# Designing a minibinder against an ECF-type sigma factor

The target was an RNA polymerase ECF-type sigma factor from Prolixibacteraceae, possibly a single domain of it. Its binding site mixed aliphatic and aromatic side chains with lysines and arginines. Such a surface posed a double problem: covering nonpolar groups while leaving neighbouring charges either paired or in water.

Target sequence: MHITNNEPDKNLWEDVRKGSDAAFEKLYLQYVRLLYRYGLKFTSQGQLIEDCIQELFSGIIKYHKTLSHTDNIKYYLLRSFKNKLIRILKKEQKYSVDEDNNYYFEVQFSIEHEIMQTEEERNRKKLLANAVKKLSSRQKEAIYLRYTNQLEYEEISSIMGMEVESCRNIIYKAIKTLRERIKETT

Starting binder, a 67-residue miniprotein with three helices: MDLEFGLAIVALVIGDPEESLKYVKLLESMAESSGDDSEEHRELLARIRAEKRKVEEEVRRQRRRSR

A model of the two together, with the target as the first chain:
Amino acid sequence: MHITNNEPDKNLWEDVRKGSDAAFEKLYLQYVRLLYRYGLKFTSQGQLIEDCIQELFSGIIKYHKTLSHTDNIKYYLLRSFKNKLIRILKKEQKYSVDEDNNYYFEVQFSIEHEIMQTEEERNRKKLLANAVKKLSSRQKEAIYLRYTNQLEYEEISSIMGMEVESCRNIIYKAIKTLRERIKETT
Amino acid sequence: MDLEFGLAIVALVIGDPEESLKYVKLLESMAESSGDDSEEHRELLARIRAEKRKVEEEVRRQRRRSR
């Protein structure tokens, strides 16, 4: 067991594949909050998110002997989690789609209830919120996966079910849109 | 409120360090006023403050070079 390296993906995953209860507990504790935050972008129903996480990890325990190798546990879990969550949302008939029939990826930016902010800060908050509203769900998810989870374009495109070059283009267009909207305040 | 996404946006807007500073200060203020004391929120606030320090250095460097 490698406990001197806080996040050795290969060692932790291999111990889980071998059936180590300690490795499994570490895996769960390390990733449960990241998965929950990602789930909140698809639904506000925390119980469905929790059920999805429980189902995912129960499957890992049950089928540990047949788990594939992975060099990126985060990517593996995010992909598996999203697939399960979308399936659960369809079964419960509790899903939303955008104009392109993509599952809605909700990022909220409240512009109210701010204490002791200057007029300039309030206006800047509005511009940021409006810029985010111009992004499609695919653009929001791609940026979230790229920046917040530090995934490579190949991994993001796999999670989102698109070609790698389409993924690059979506991110490029999202960045361009954000820069244009933010710069309009100067 | 998705401050994590806001931070991603600030990090991607590098063309003007002065503007980046204004936005990261806004995100810091929002994070400090949220009332969330979870470990995830503390980590997020630390990331926002690290980005603010990075941007502050870039602003100072830019101002010196503009001489």

All structures and changes in binding described here were computed predictions, not experimental observations. Each mutant was built on and compared with the working design, the best so far.

## L7→I + L26→P

Binder L7, in helix 1, lay against target Y147, while L26, in helix 2, touched target E121, R124 and K125. Mutating both was predicted to impair binding severely, and no reliable complex emerged. Proline lacks a backbone NH and probably disrupted helix 2, although its effect was not separated from that of isoleucine.

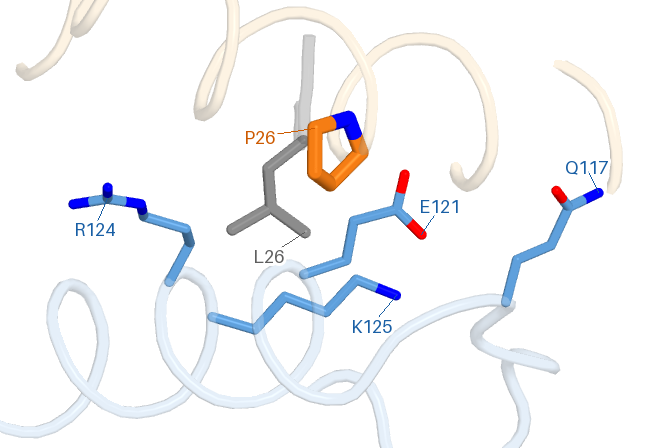
L26→P near target Q117, E121, R124 and K125, with the old side chain gray, the new one orange and target residues blue. Each close-up shows one of several predicted models, with close polar atoms joined by dashes; only those that persist from model to model count as bonds in the text.

## D2→S + E19→Y

Binder D2, in the N-terminal loop, formed a salt bridge with target K41, touched V107 and hydrogen-bonded backbone to backbone with Q108. E19, in helix 2, paired with target R124 and touched T186. The mutant was expected to reduce affinity. Its placement was uncertain, but removing acidic partners from basic residues offered a plausible cause.

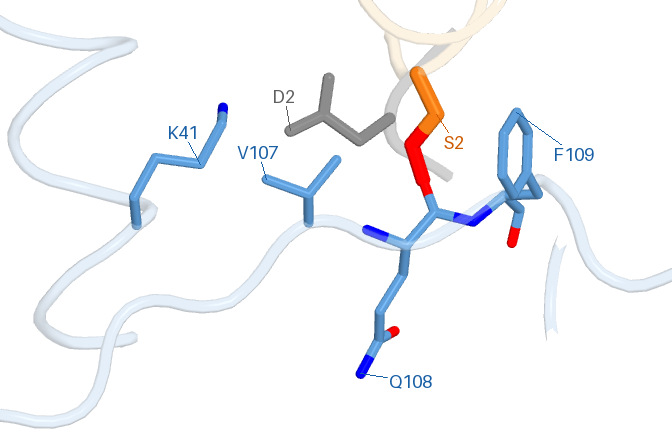
D2→S near target K41, V107, Q108 and F109.

## E19→M + L26→K

Binder E19 and L26 both met target R124, one by charge and one by packing. Their joint replacement was predicted to be highly damaging and gave no dependable binding mode. Losing an acid while adding a lysine near target R124 and K125 may have made this patch repulsive.

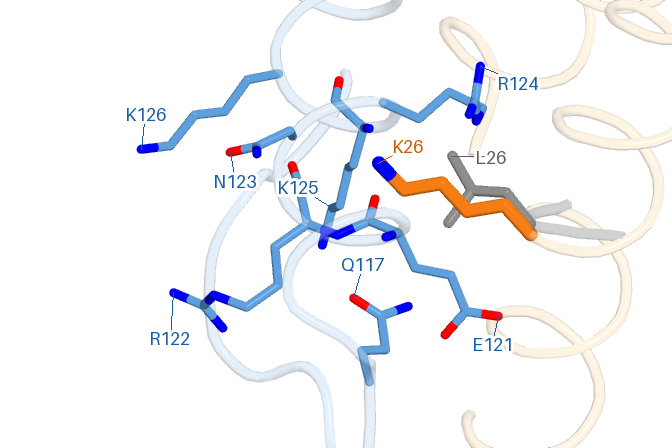
L26→K, overlaid on the earlier pose, near target E121, R124 and K125.

## K22→W

Binder K22, in helix 2, rested against target R124 despite their like charges. Tryptophan here was predicted to impair binding. It touched target E120 and R124, so the contacts did not explain the loss; lysine may have been useful for its attraction to nearby E120.

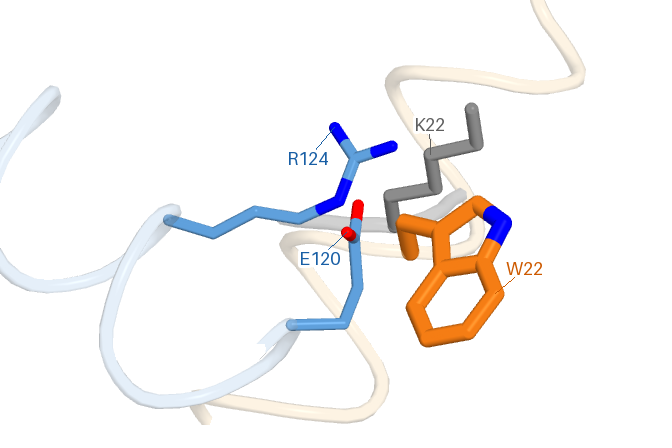
K22→W beside target E120 and R124.

## V13→Q + K22→Y

Binder V13, in helix 1, only grazed target R179 and I182, and K22 adjoined target R124. A large reduction in affinity was expected from this pair, and the complex could not be modelled with confidence. Another aromatic at 22, a polar group at 13, or both could have been responsible.

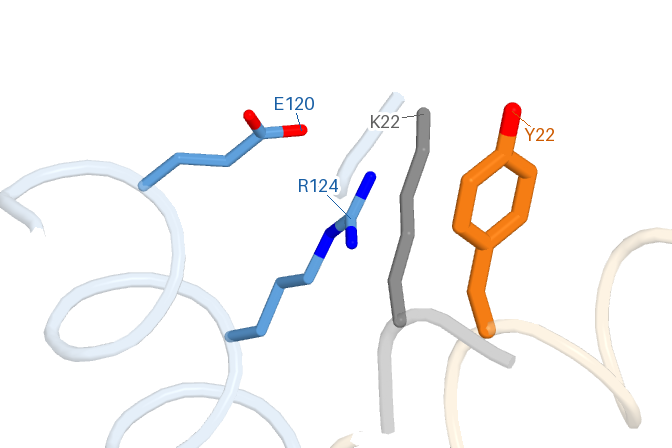
K22→Y beside target E120 and R124.

## F5→I

Binder F5, in helix 1, nestled among target V107, V132, L135, K140, I143 and Y144. Isoleucine was predicted to be tolerated, without a gain, so F5 stayed. The smaller residue reached only V107 and V132, and binder Y23 lost target I182. Partial hydrophobic filling apparently sufficed.

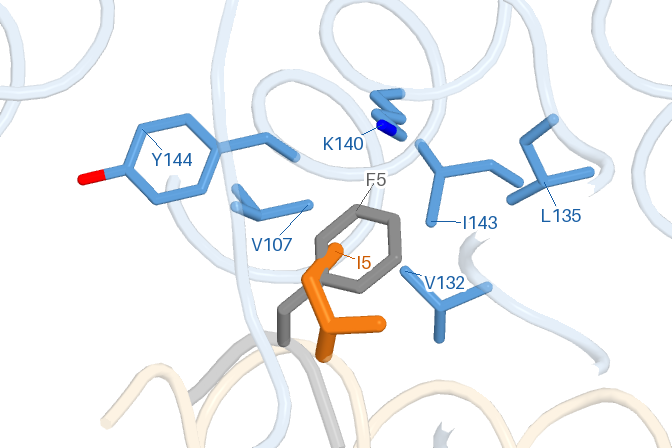
F5→I among target V107, V132, L135, K140, I143 and Y144.

## L26→D + L27→M

In helix 2, binder L26 covered target E121, R124 and K125, while L27 scarcely reached target L128. This combination was predicted to impair binding greatly, leaving no trustworthy pose. Proline, lysine and aspartate at 26 had all accompanied large setbacks, suggesting a need for nonpolar packing, though each came with another mutation.

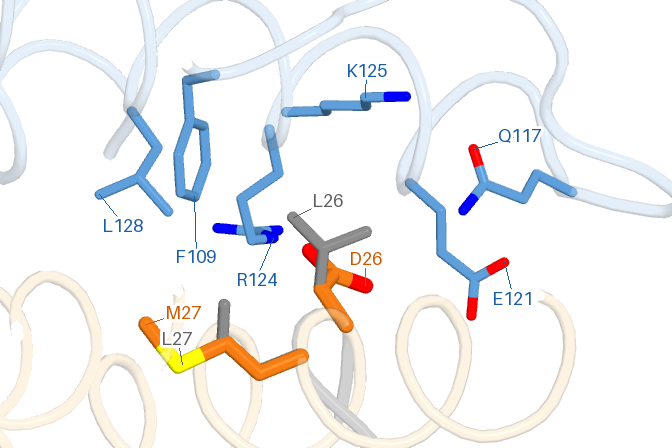
L26→D + L27→M, overlaid on the earlier pose, near target E121, R124, K125 and L128.

## E4→H + E19→K

Binder E4, in helix 1, made a salt bridge with target R37, hydrogen-bonded to Y144 and touched T148; E19 paired with target R124. Replacing both acids was expected to reduce affinity sharply. No convincing complex formed, perhaps because lysine at 19 turned attraction to R124 into repulsion.

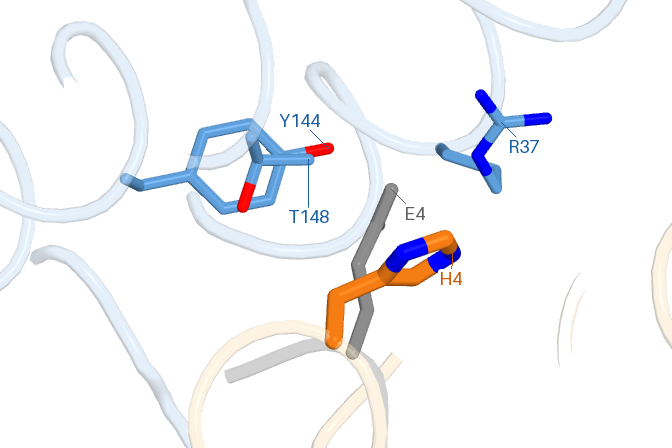
E4→H, overlaid on the earlier pose, near target R37, Y144 and T148.

## L27→F

Binder L27 lay at the limit of contact with target L128. Phenylalanine was predicted to improve binding, and this mutant became the working design. The larger ring settled against L128, probably filling a hydrophobic gap. Elsewhere, binder K22 gained a salt bridge with target E120, while binder A8 and A11 drew away from target Y147, and binder Y23 from target I182.

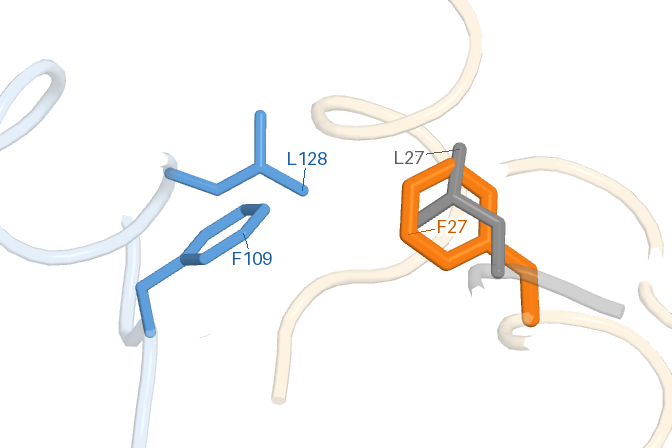
L27→F near target F109 and L128.

## V13→Y + Y23→L

Binder V13 now leaned on target L178 and R179, and Y23, in helix 2, on target R124. The double mutation was predicted to be very damaging. Y13 traded its packing for a backbone hydrogen bond to R179, while L23 touched target R124 and L128. Binder D2 lost its backbone bond to target Q108, and binder M30 left target K125. Despite some new contacts, the binder seemed to have shifted unfavorably.

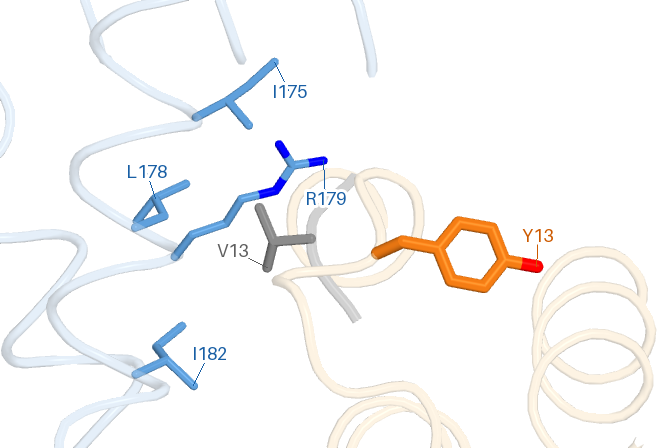
V13→Y near target I175, L178, R179 and I182.

## D2→E + E4→A

Binder D2 engaged target K41, V107, Q108 and F109, while E4 engaged target R37, Y144 and T148. Changing both was predicted to be tolerated, but offered no advantage and was not retained. E2 preserved the K41 salt bridge without the Q108 backbone bond, and A4 merely brushed T148. E4's polar contacts thus appeared dispensable here, perhaps offset by binder A8 and L12 gaining contact with target Y147 and I175, respectively.

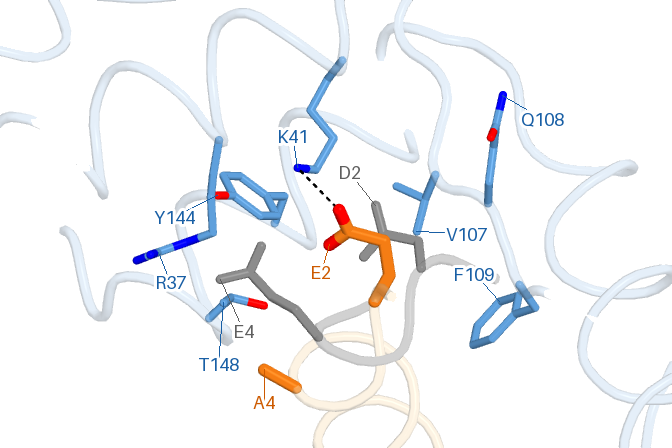
D2→E + E4→A near target R37, K41, V107, Q108, Y144 and T148.

## D2→W

Binder D2 joined its salt bridge to target K41 with contacts along the target's V107–F109 loop. Tryptophan alone was expected to reduce affinity drastically, and no credible pose was found. Together with the serine and glutamate mutants, this suggested a preference for an acid, although bulk may also have mattered.

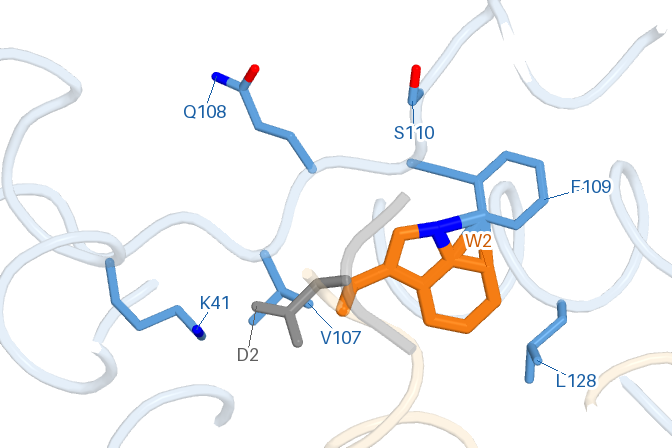
D2→W near target K41, V107, Q108 and F109.

## A8→T + R47→E

Binder A8, in helix 1, hardly met target Y147 and T148, and R47, in helix 3, had no lasting target contact. The pair was predicted to be advantageous, and both entered the working design. T8 lay against Y147 and hydrogen-bonded to T148, while E47 formed a salt bridge with target R37, which binder E40 no longer touched. Either the well-placed hydroxyl or the charge reversal could have supplied the gain.

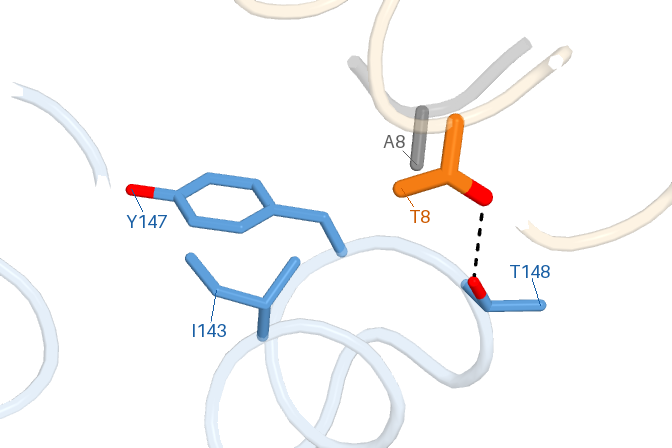
A8→T near target I143, Y147 and T148.

## L12→F

Binder L12, in helix 1, fitted among target I143, Y147 and I175. The model predicted that phenylalanine would impair binding. The ring retained only Y147, and binder E47 lost its salt bridge to target R37. It was probably too bulky to seat where leucine had.

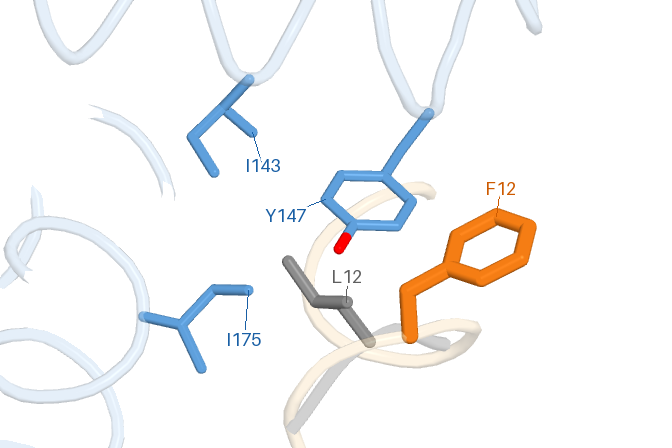
L12→F near target I143, Y147 and I175.

## G6→A + G15→P

Binder G6, in helix 1, skimmed target F109 and L128; G15, in the following loop, made no persistent target contact. Together the mutations were expected to enhance affinity, and the working design took both. A6 set its methyl group against F109, whereas P15 stayed clear of the target. Replacing flexible glycines may also have steadied the binder, but the individual contributions were unresolved.

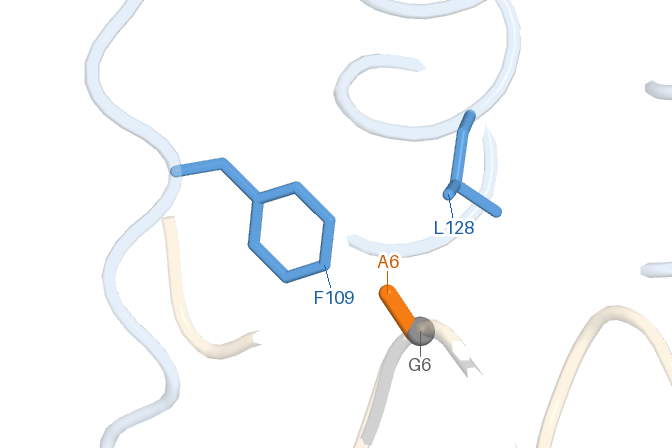
G6→A near target F109 and L128.

## A11→L + H41→N

Neither binder A11, in helix 1, nor binder H41, in helix 3, consistently touched the target. Their replacement was predicted to be tolerated, leaving the working design unchanged. The new side chains also stayed off the interface, which probably explained the neutral result.

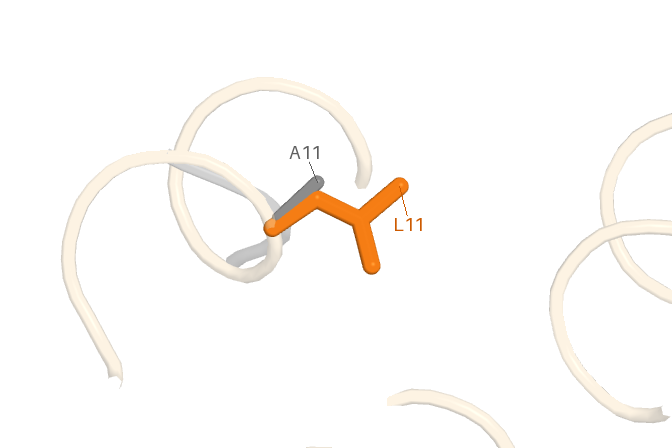
A11→L, with no target residue close enough to be drawn.

## L12→V + Y23→I

Binder L12 contacted target I143, Y147 and I175, and Y23 rested on target R124. Binding was predicted to be heavily impaired in this mutant. V12 gained a backbone hydrogen bond to target R179 but no longer reached I143, I23 still touched R124, and binder I9 lost target L128. Valine may have underfilled the site, or tyrosine's ring may have been missed against arginine.

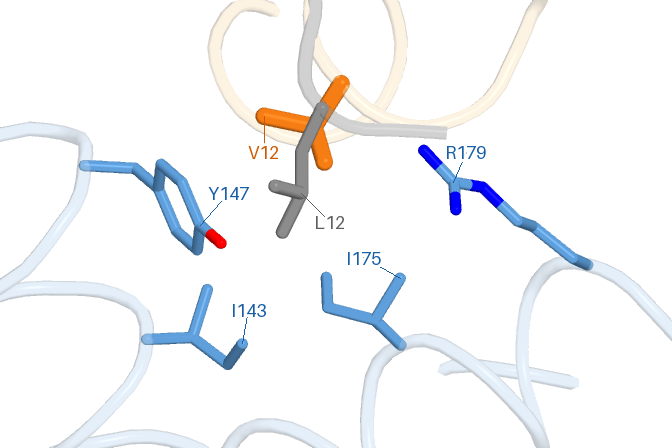
L12→V near target I143, Y147, I175 and R179.

## What this target asked of a binder

The best design carried G6→A + A8→T + G15→P + L27→F + R47→E. It was predicted to bind far better than the starting design, with a confidently modelled interface.

Final sequence: MDLEFALTIVALVIPDPEESLKYVKLFESMAESSGDDSEEHRELLAEIRAEKRKVEEEVRRQRRRSR

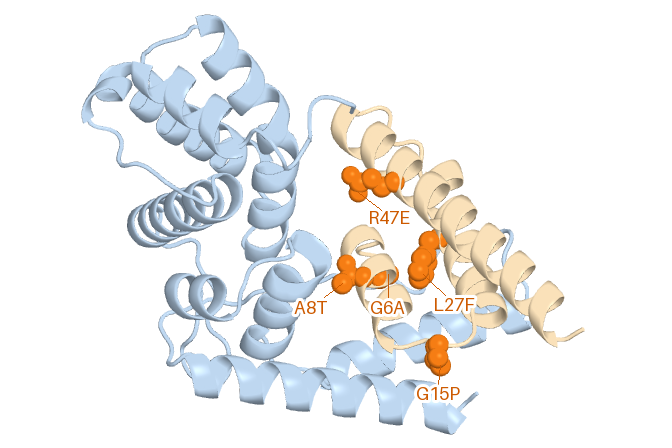
The final complex, with the target pale blue, the binder pale orange and side chains differing from the start shown as orange spheres.

The predictions favored a hydrophobic face with closely matched side chains. Binder helix 1 placed F5 near target V107 and V132, where isoleucine also served, I9 against target L128 and L178, and V13 against target L178 and R179. Position 12 suited leucine better than phenylalanine, while position 27 benefited from phenylalanine against target L128. Alanine at 6, threonine at 8 and loop proline at 15 were favored within paired mutations.

Around this face, the predictions favored acids opposite basic residues: binder D2 or E2 at target K41, binder E19 at target R124 and binder E47 at target R37, the last two supported only by double mutants. Binder E4 appeared replaceable.

The clearest mutations to avoid were tryptophan at binder position 2 or 22 and phenylalanine at 12. Paired mutations also argued against proline or charge at 26, glutamine or tyrosine at 13, and aliphatic replacements for Y23.